A phenylalanine in a hydrophobic stretch near the N-terminus is the landmark of this site, which spans helices and an exposed strand of a nuclear transport factor 2 family protein. None of the binders here has been made or assayed; their structures and binding effects are all predictions.

Target: MKFFFFIAMALTPFVHAVAQNKTSMELMTIQKRMEQYIAAVDAGDFKNAEKFLDNEFRVVLNNYNNSGTVASIGREQYLGMMETGKVGGNKRILSFLLIDIQDEAALVKLKLEGEKNVFINYYNLVKKNNEWLIVNDQPQISSKSASNQ

Starting minibinder: MLSRIPAPFKSGNTLERAIETIDERGRRRYFHLVDTGRSARLMAISRREFRRLVRRLRRLRRRQRR

The predicted pose of the binder on its target:
Amino acid sequence: MKFFFFIAMALTPFVHAVAQNKTSMELMTIQKRMEQYIAAVDAGDFKNAEKFLDNEFRVVLNNYNNSGTVASIGREQYLGMMETGKVGGNKRILSFLLIDIQDEAALVKLKLEGEKNVFINYYNLVKKNNEWLIVNDQPQISSKSASNQ
Amino acid sequence: MLSRIPAPFKSGNTLERAIETIDERGRRRYFHLVDTGRSARLMAISRREFRRLVRRLRRLRRRQRR
């Protein structure tokens, strides 16, 4: 409902319908922000990517480098990895598996299919100052060559 | 891009919808949307789950009209 939503202000049941539409519009907002973020990451465009990340953003990696431990990579380290080419430089095909919103919290599950690997990434987002920001990224990576056995 | 959207089911503050789309690669994708006002969930589902969902929502809508 564009500019004419002024006309629709008159009734309580209509306000509930608009609120439901507003939450569904938040799904589309998050969808678009994730698409833009992943495109920036894949391009290694750290300057564009950083505007989607909260100051407390981290990447959480299970069994990092076969260590048997969980590692955490902070926002500045991750952006630096984009700048130096350790992250990005390959195009991945994005598919949404889940977008789940409760008030100002959201969970997104993505499939990212690269040339050699498939990623299942879990993201948590928060809405701060009317803007959805990514707080964490937990990837699960699988080799495509292993699936051919 | 949506190729076809079955009619939704509405009950109280809840809206439930089955969605069929075509992705950038021309593949059909299927989703289950549930919007309860304060929350919303969009979940990818299989073609089989989509067919079951469409039948379930149609059945629920028929009961409301009775």
């Amino acid at each position: 409902m564009k500019f004419f939503f002024f006309i629709a202000m008159a009734l309580t049941p209509f306000v509930h319908a608009v609120a439901q539409n507003k939450t569904s519009m938040e799904l589309m907002t998050i969808q678009k922000r994730m698409e833009q973020y992943i495109a920036a990451v894949d391009a290694g465009d750290f300057k564009n990517a950083e505007k989607f990340l909260d100051n407390e953003f981290r990447v959480v990696l299970n069994n990092y480098n076969n260590s048997g431990t969980v590692a955490s990579i902070g926002r500045e380290q991750y952006l630096g990895m984009m700048e130096t080419g350790k992250v990005g430089g390959n195009k991945r095909i994005l598919s949404f598996l889940l977008i789940d919103i409760q008030d100002e919290a959201a969970l997104v599950k993505l499939k990212l299919e690269g040339e050699k690997n498939v990623f299942i990434n879990y993201y948590n987002l928060v809405k701060k100052n009317n803007e959805w920001l990514i707080v964490n990224d937990q990837p699960q990576i699988s080799s495509k060559s292993a699936s051919n056995q | 891009m949506l190729s076809r959207i079955p009619a939704p089911f509405k009950s109280g503050n809840t809206l439930e919808r089955a969605i069929e789309t075509i992705d950038e690669r021309g593949r059909r994708r299927y989703f289950h949307l549930v919007d309860t006002g304060r929350s919303a969930r969009l979940m990818a589902i299989s073609r089989r789950e989509f067919r079951r969902l469409v039948r379930r929502l149609r059945r629920l809508r028929r009961r409301q009209r009775r």

Binder residues 38 to 44 initially run alongside the target strand, held by backbone hydrogen bonds. Every swap is in the binder, and each variant is compared with the reference, the best design so far.

What does Asp35Asn + Ser39Glu do, given that Asp35 hydrogen-bonds to target Ser24 and Ser39 rests against target Gln102?

Result: The pair is predicted to weaken binding. The binder shifts, and Asn35 bonds to target Asn21 and Ser24. Glu39 lies near target Asp100, so repulsion between like charges is a plausible cause.

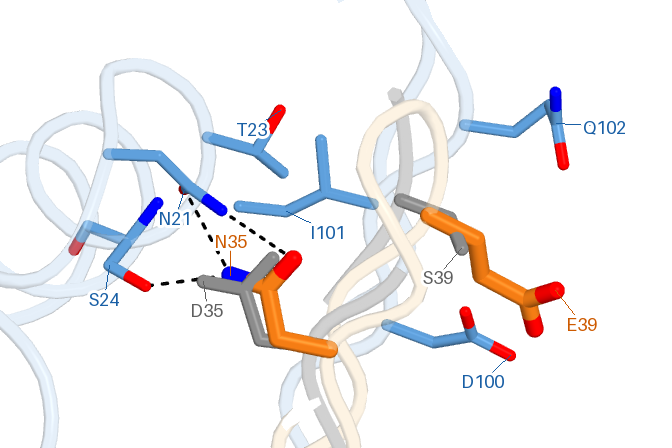
Asp35Asn + Ser39Glu near target Ser24 and Asp100, with the old binder overlaid on the new pose, old side chains gray, new ones orange and target residues blue. These views use one predicted model apiece and draw its polar contacts as dashes; the text goes by what most predictions agree on, which may be fewer bonds.

Binder loop residues Arg25 and Arg38 form salt bridges with target Glu113 and Asp103, respectively, and Arg25 also touches target Ile93. How does Arg25Leu + Arg38His fare?

Result: Predicted binding is essentially unchanged. Leu25 still meets Ile93, and His38 hydrogen-bonds to Asp103, which may substitute for the salt bridge there.

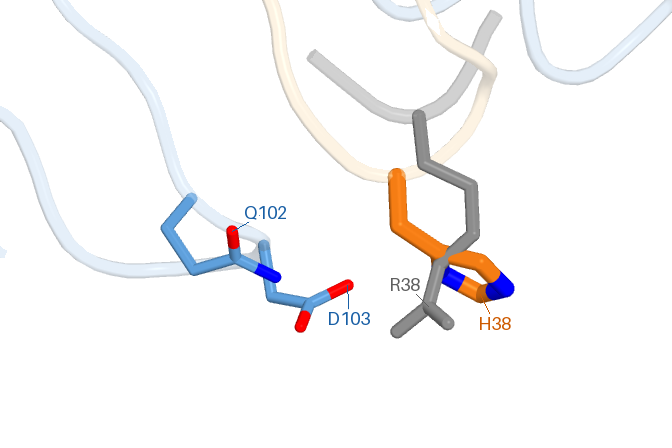
Arg38His beside target Gln102 and Asp103.

Binder Leu15 grazes target Gln20, Arg41 lies over target Leu98 and Asp100, and Leu42 meets target Leu27 and Ile99. What follows from Leu15Arg + Arg41Gln + Leu42Phe?

Result: This variant is a poorer predicted binder. Gln41 gains a hydrogen bond to Asp100 and Phe42 reaches target Val15, but Arg15 has no lasting partner and binder Arg25 loses its salt bridge. No single swap can be blamed.

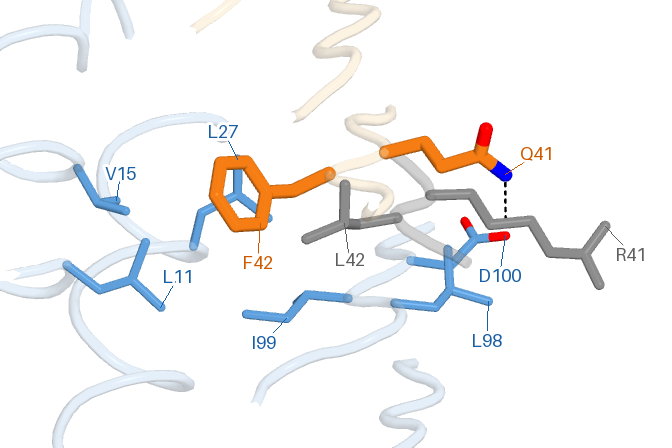
Arg41Gln + Leu42Phe among target Val15, Leu27, Ile99 and Asp100.

What about Arg41Val + Ala44Ile, where Arg41 covers target Leu98 and Asp100, and Ala44 pairs with target Leu97?

Result: The calculation disfavors it. Ile44 keeps alanine's contacts, whereas Val41 no longer reaches Leu98. Losing a long, positive side chain beside the acidic Asp100 may be the cost.

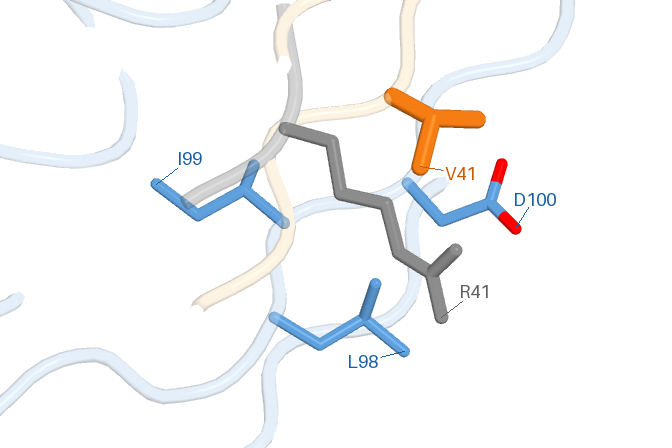
Arg41Val opposite target Leu98 and Asp100.

Binder Arg25 touches target Ile93 and Glu113, Ser39 meets target Gln102, and Ala40 faces Thr23 and Leu27 on a target helix. How does Arg25Phe + Ser39Ala + Ala40Leu compare?

Result: It is predicted to destabilize the complex. Phe25 retains only Ile93, Ala39 just brushes Gln102, and Leu40 adds contact with target Ser24. Leucine may be too bulky beside the helix, though the other swaps could contribute.

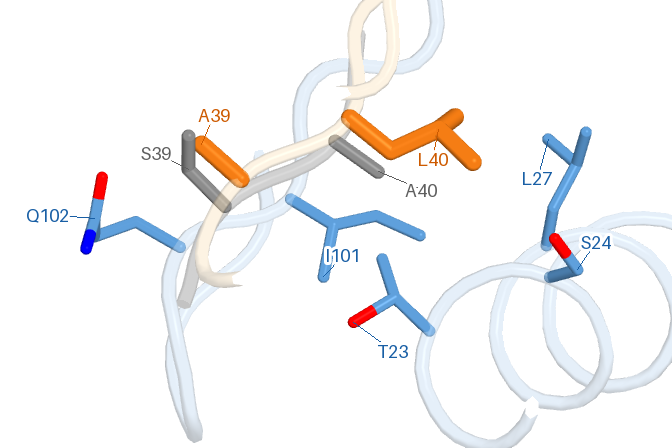
Ser39Ala + Ala40Leu near target Thr23, Leu27 and Gln102.

Neither Pro8, in a binder strand, nor Gln64, in its helix, has a lasting target contact. What does Pro8Glu + Gln64Leu do?

Result: The pair is predicted to strengthen binding and enters the reference. Neither new residue engages the target, but binder Arg17 gains a hydrogen bond to the backbone of target Ala17, suggesting an indirect effect. Binder Arg29 loses its bond to target Ser95, which therefore seems dispensable.

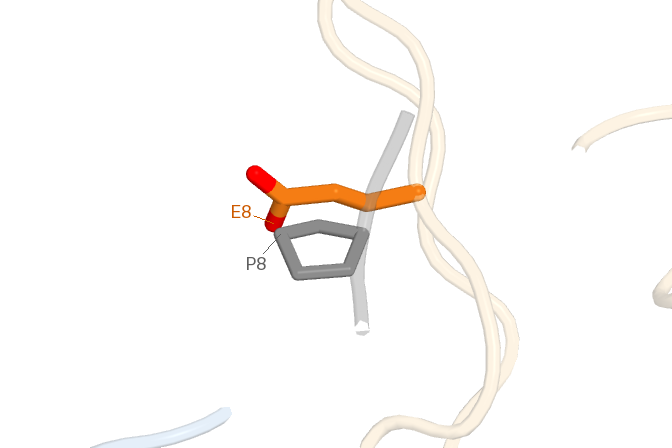
Pro8Glu, with no target residue near enough to draw.

Binder Ile5 touches target Ala17, and Arg29 bonds to the backbone of target Phe96. What comes of Ile5Tyr + Arg29Ala?

Result: The calculation has no clear preference. Tyr5 maintains the Ala17 contact and Ala29 lets go of the target, so the Phe96 bond may matter little.

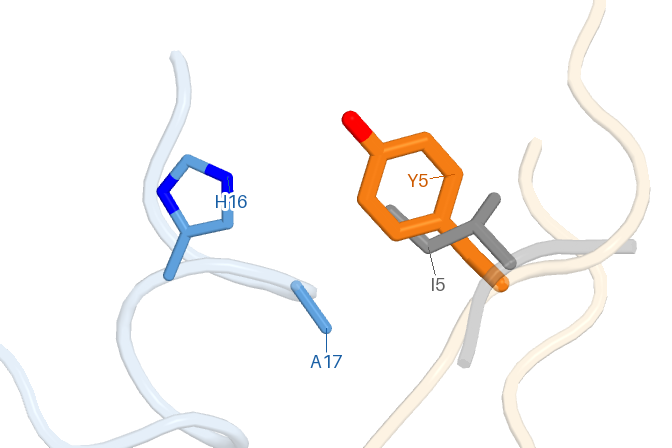
Ile5Tyr beside target His16 and Ala17.

What happens with Ile19Leu + Arg38Ser, when Ile19 nestles against target Phe14, Ala17 and Val18, and Arg38 pairs with target Asp103?

Result: The swaps are predicted to diminish binding. Leu19 merely skims Ala17, and Ser38 keeps only the backbone bond to Asp103. Both looser hydrophobic packing and the missing side-chain interaction could be responsible.

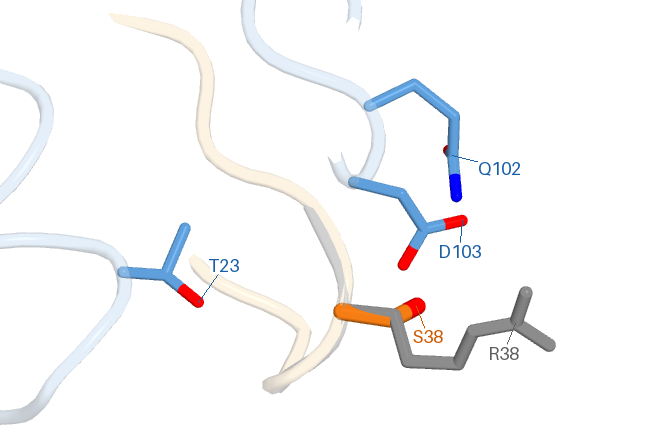
Arg38Ser near target Thr23, Gln102 and Asp103.

Binder Ile5 contacts target Ala17, Met43 lies against target Leu98, and Arg65 has no steady partner. How does Ile5Val + Met43Leu + Arg65Ala fare?

Result: It is predicted to boost binding and becomes the reference. Val5 and Leu43 keep the same partners, while binder Met1 and Ser3 gain backbone bonds to target Phe14 and Thr12, respectively, and Met1 settles against Phe14. This added grip probably helps, but cannot be assigned to one swap.

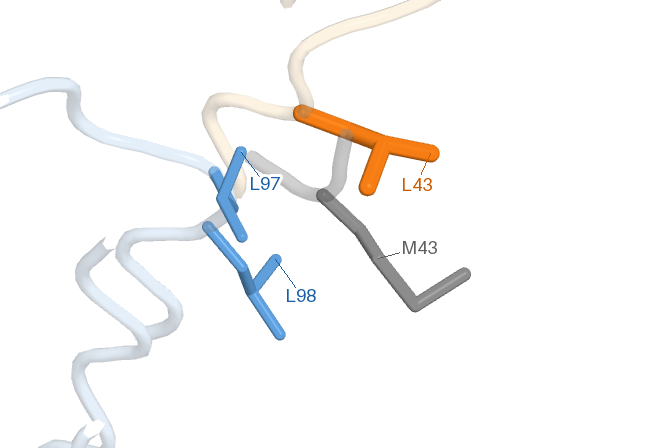
Met43Leu beside target Leu97 and Leu98.

What does Arg17Ala + Arg63Ala do, where Arg17 bonds to target Gln20 and the backbone of target Ala17, and Arg63 is outside the interface?

Result: A poorer predicted binder emerges. Position 17 loses its contacts, the binder shifts, and its Met1 and Ser3 lose their backbone pairing. Alanine likely lacks the reach and hydrogen-bond donors to secure this region.

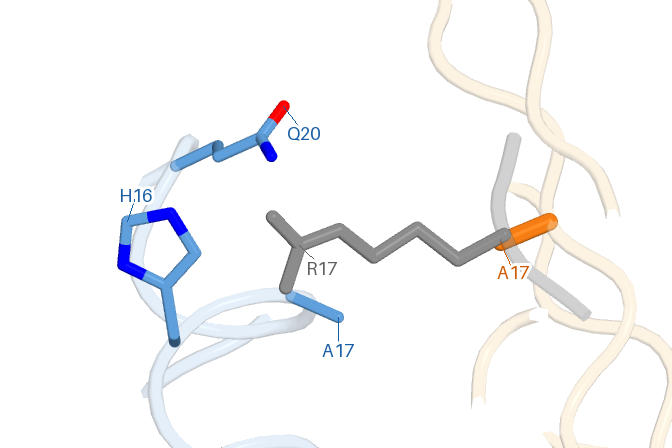
Arg17Ala near target His16, Ala17 and Gln20.

Binder Ser3 pairs with target Thr12 and touches target Phe14, while the terminal Arg66 has no steady contact. What follows from Ser3Thr + Arg66Gln?

Result: Predicted stability stays about level. Thr3 touches target Pro13 and Phe14 and bonds to the latter's backbone, perhaps offsetting contacts lost by binder Met1 and Arg4.

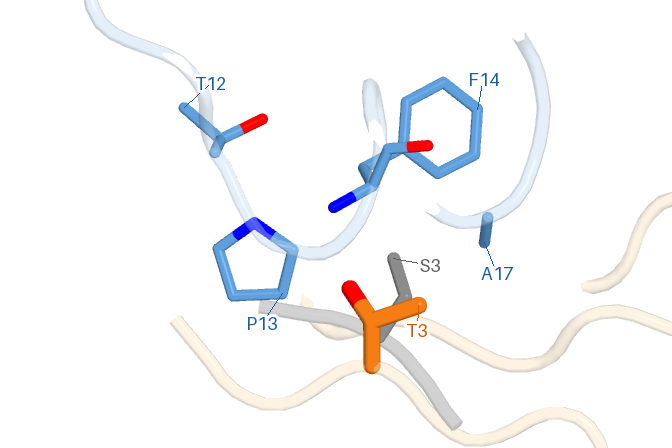
Ser3Thr beside target Thr12, Pro13 and Phe14.

How does Arg25Phe + Ala44Asn compare, with Arg25 now touching only target Ile93 and Ala44 paired with target Leu97?

Result: It is neither favored nor disfavored by the calculation. Both new residues preserve those contacts, suggesting that these positions accept quite different side chains.

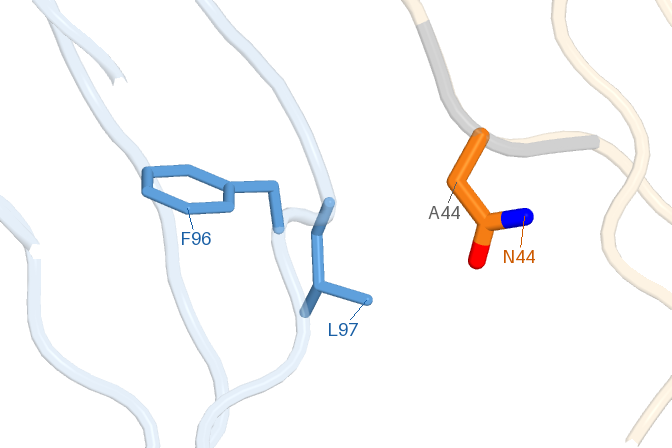
Ala44Asn next to target Phe96 and Leu97.

Binder Ser39 meets target Gln102, and Ala40 sits against target Thr23, Ser24 and Leu27. What about Ser39Ala + Ala40Ser?

Result: This pair is predicted to weaken binding. Ala39 makes only glancing contacts, and Ser40 loses Ser24. A hydroxyl may suit the spot beside Leu27 poorly, although the swap at 39 could equally be at fault.

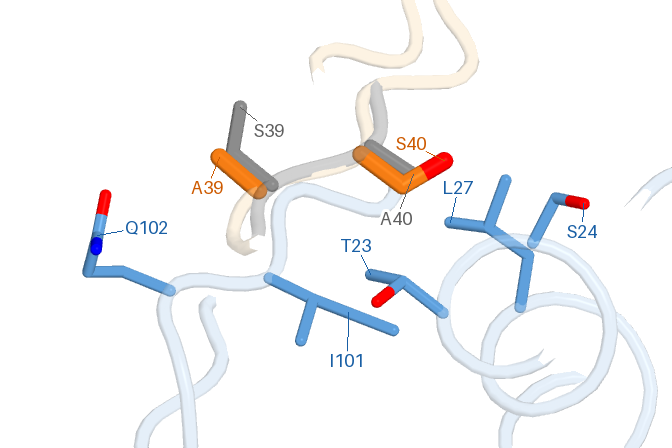
Ser39Ala + Ala40Ser near target Ser24, Leu27 and Gln102.

What comes of Arg38Leu + Ala40Glu, which replaces the salt-bridge partner of target Asp103 and the same helix-facing alanine?

Result: It is predicted to destabilize the complex severely. Backbone bonds at both positions survive, but the salt bridge and position 40's packing vanish, and the binder shifts, losing its N-terminal pairing. A long, charged side chain probably fits badly where a methyl group sat.

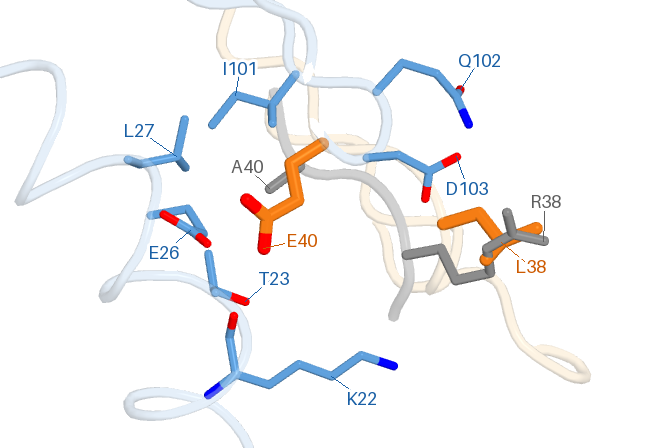
Arg38Leu + Ala40Glu among target Thr23, Glu26, Leu27 and Asp103.

Binder Ser3 bonds to target Thr12, Arg17 to target Ala17 and Gln20, and Arg29 to target Phe96. How does Ser3Thr + Arg17Ala + Arg29Thr fare?

Result: The calculation disfavors this variant. All those bonds disappear as the binder moves. Since earlier variants tolerate Thr3 and the removal of Arg29, losing Arg17 is the likeliest cause.

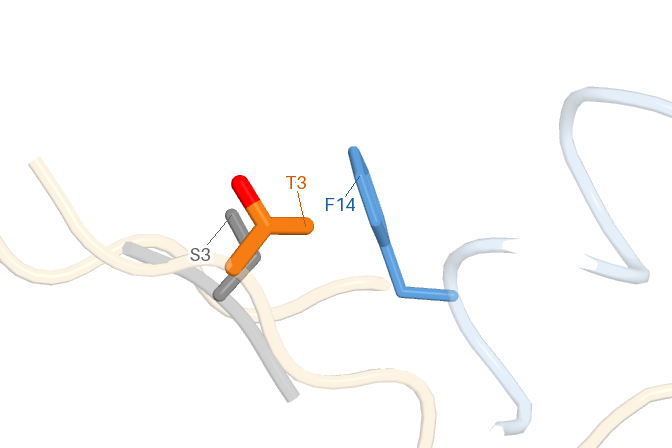
Ser3Thr by target Phe14, with the old binder overlaid on the new pose.

What does Lys10Gln + Ile19Val + Arg29His do, where Lys10 has no steady partner, Ile19 meets target Phe14, Ala17 and Val18, and Arg29 bonds to target Phe96?

Result: It is a far poorer predicted binder. None of the new residues holds the target, and the N-terminal backbone pairing is lost. Valine may be too short to reach the hydrophobic patch.

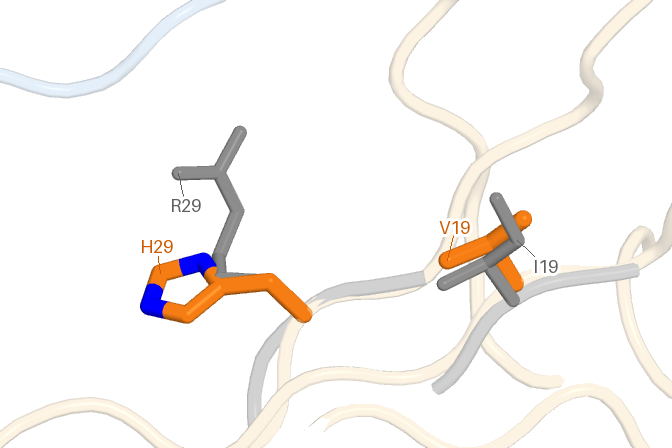
Ile19Val + Arg29His, with the old binder overlaid on the new pose and no target residue near enough to draw.

Binder Arg17 holds target Ala17 and Gln20, while Leu60 and Arg66 lie outside the interface. What follows from Arg17Ala + Leu60Glu + Arg66Gln?

Result: The swaps are predicted to diminish binding. The new alanine only grazes target Ala17, and binder Met1 and Ser3 lose their pairing, again suggesting that arginine supports the neighboring contacts.

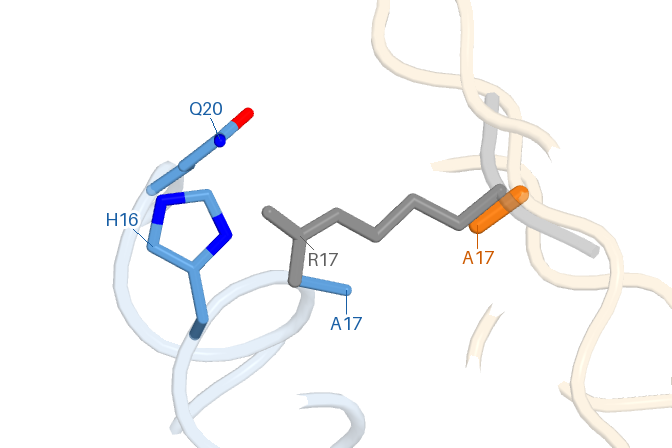
Arg17Ala opposite target Ala17 and Gln20.

What happens with Pro6Val + Leu42Phe, when Pro6 touches target Met9 and Leu42 sits among target Phe14, Val18 and Leu27?

Result: The pair is predicted to weaken binding greatly. Val6 leaves Met9, and Phe42 trades packing against Val18 for target Ile99. Binder Ile19 also loses Phe14, and binder Arg17 its bond to target Gln20. The ring may crowd this cluster, and removing proline may loosen the loop.

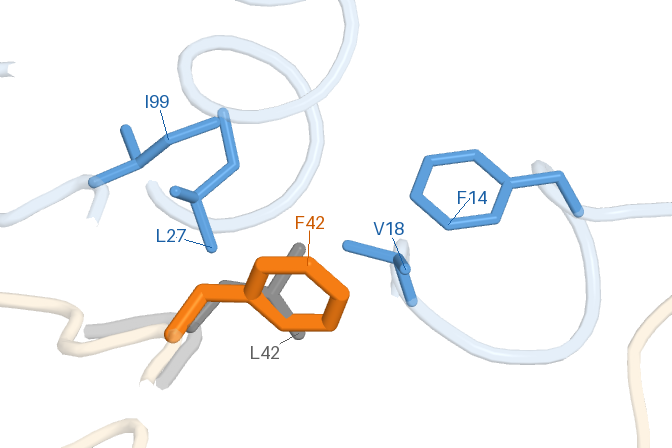
Leu42Phe among target Phe14, Val18, Leu27 and Ile99.

Binder Arg17 bonds to target Ala17 and Gln20, and Ala44 pairs with target Leu97. How does Arg17Val + Ala44Leu compare?

Result: It is predicted to destabilize the complex. Leu44 keeps alanine's contacts, but Val17 touches Ala17 without hydrogen bonding, and the N-terminal pairing is lost. A new bond from binder Glu8 to Gln20 apparently fails to compensate.

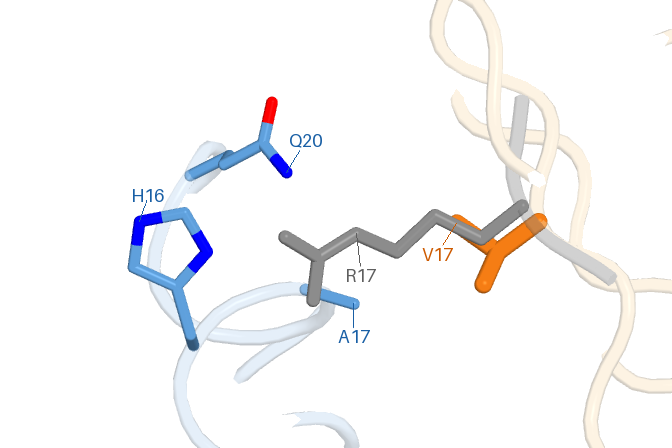
Arg17Val near target His16, Ala17 and Gln20.

The best design overall carries Ile5Val + Pro8Glu + Met43Leu + Gln64Leu + Arg65Ala. It is a far better predicted binder than the start, with a confidently modelled interface.

Final design: MLSRVPAEFKSGNTLERAIETIDERGRRRYFHLVDTGRSARLLAISRREFRRLVRRLRRLRRRLAR

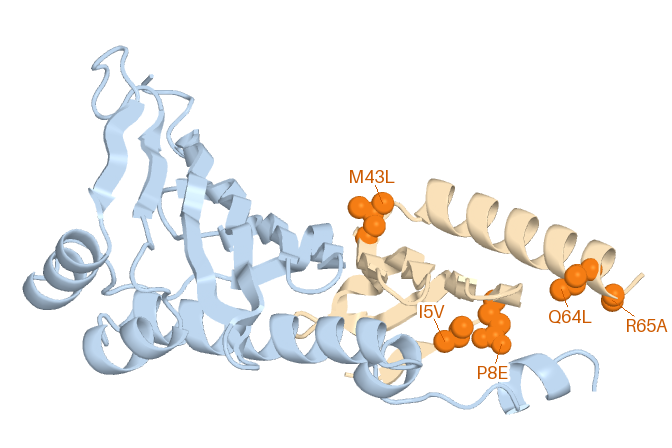
The final complex, with the target pale blue, the binder pale orange and the changed side chains as orange spheres.

The predictions favor a binder whose residues 38 to 44 pair with the target backbone from Asp103 to Leu97. Because swaps come in groups, the side-chain preferences are inferences. On the binder, they point to arginine or histidine at 38 for target Asp103, serine at 39, a small alanine at 40 against the helix, arginine at 41 near target Asp100, and leucines at 42 and 43.

Around target Phe14, the calculation favors binder Ile19 for hydrophobic packing, Arg17 for hydrogen bonds, and an N-terminal segment, including Pro6, that lies along the target. Binder positions 5, 25 and 29 appear more forgiving. The predictions argue against acidic residues at 39 or 40, anything larger than alanine at 40, phenylalanine at 42, leucine or valine at 19, and short nonpolar side chains at 17.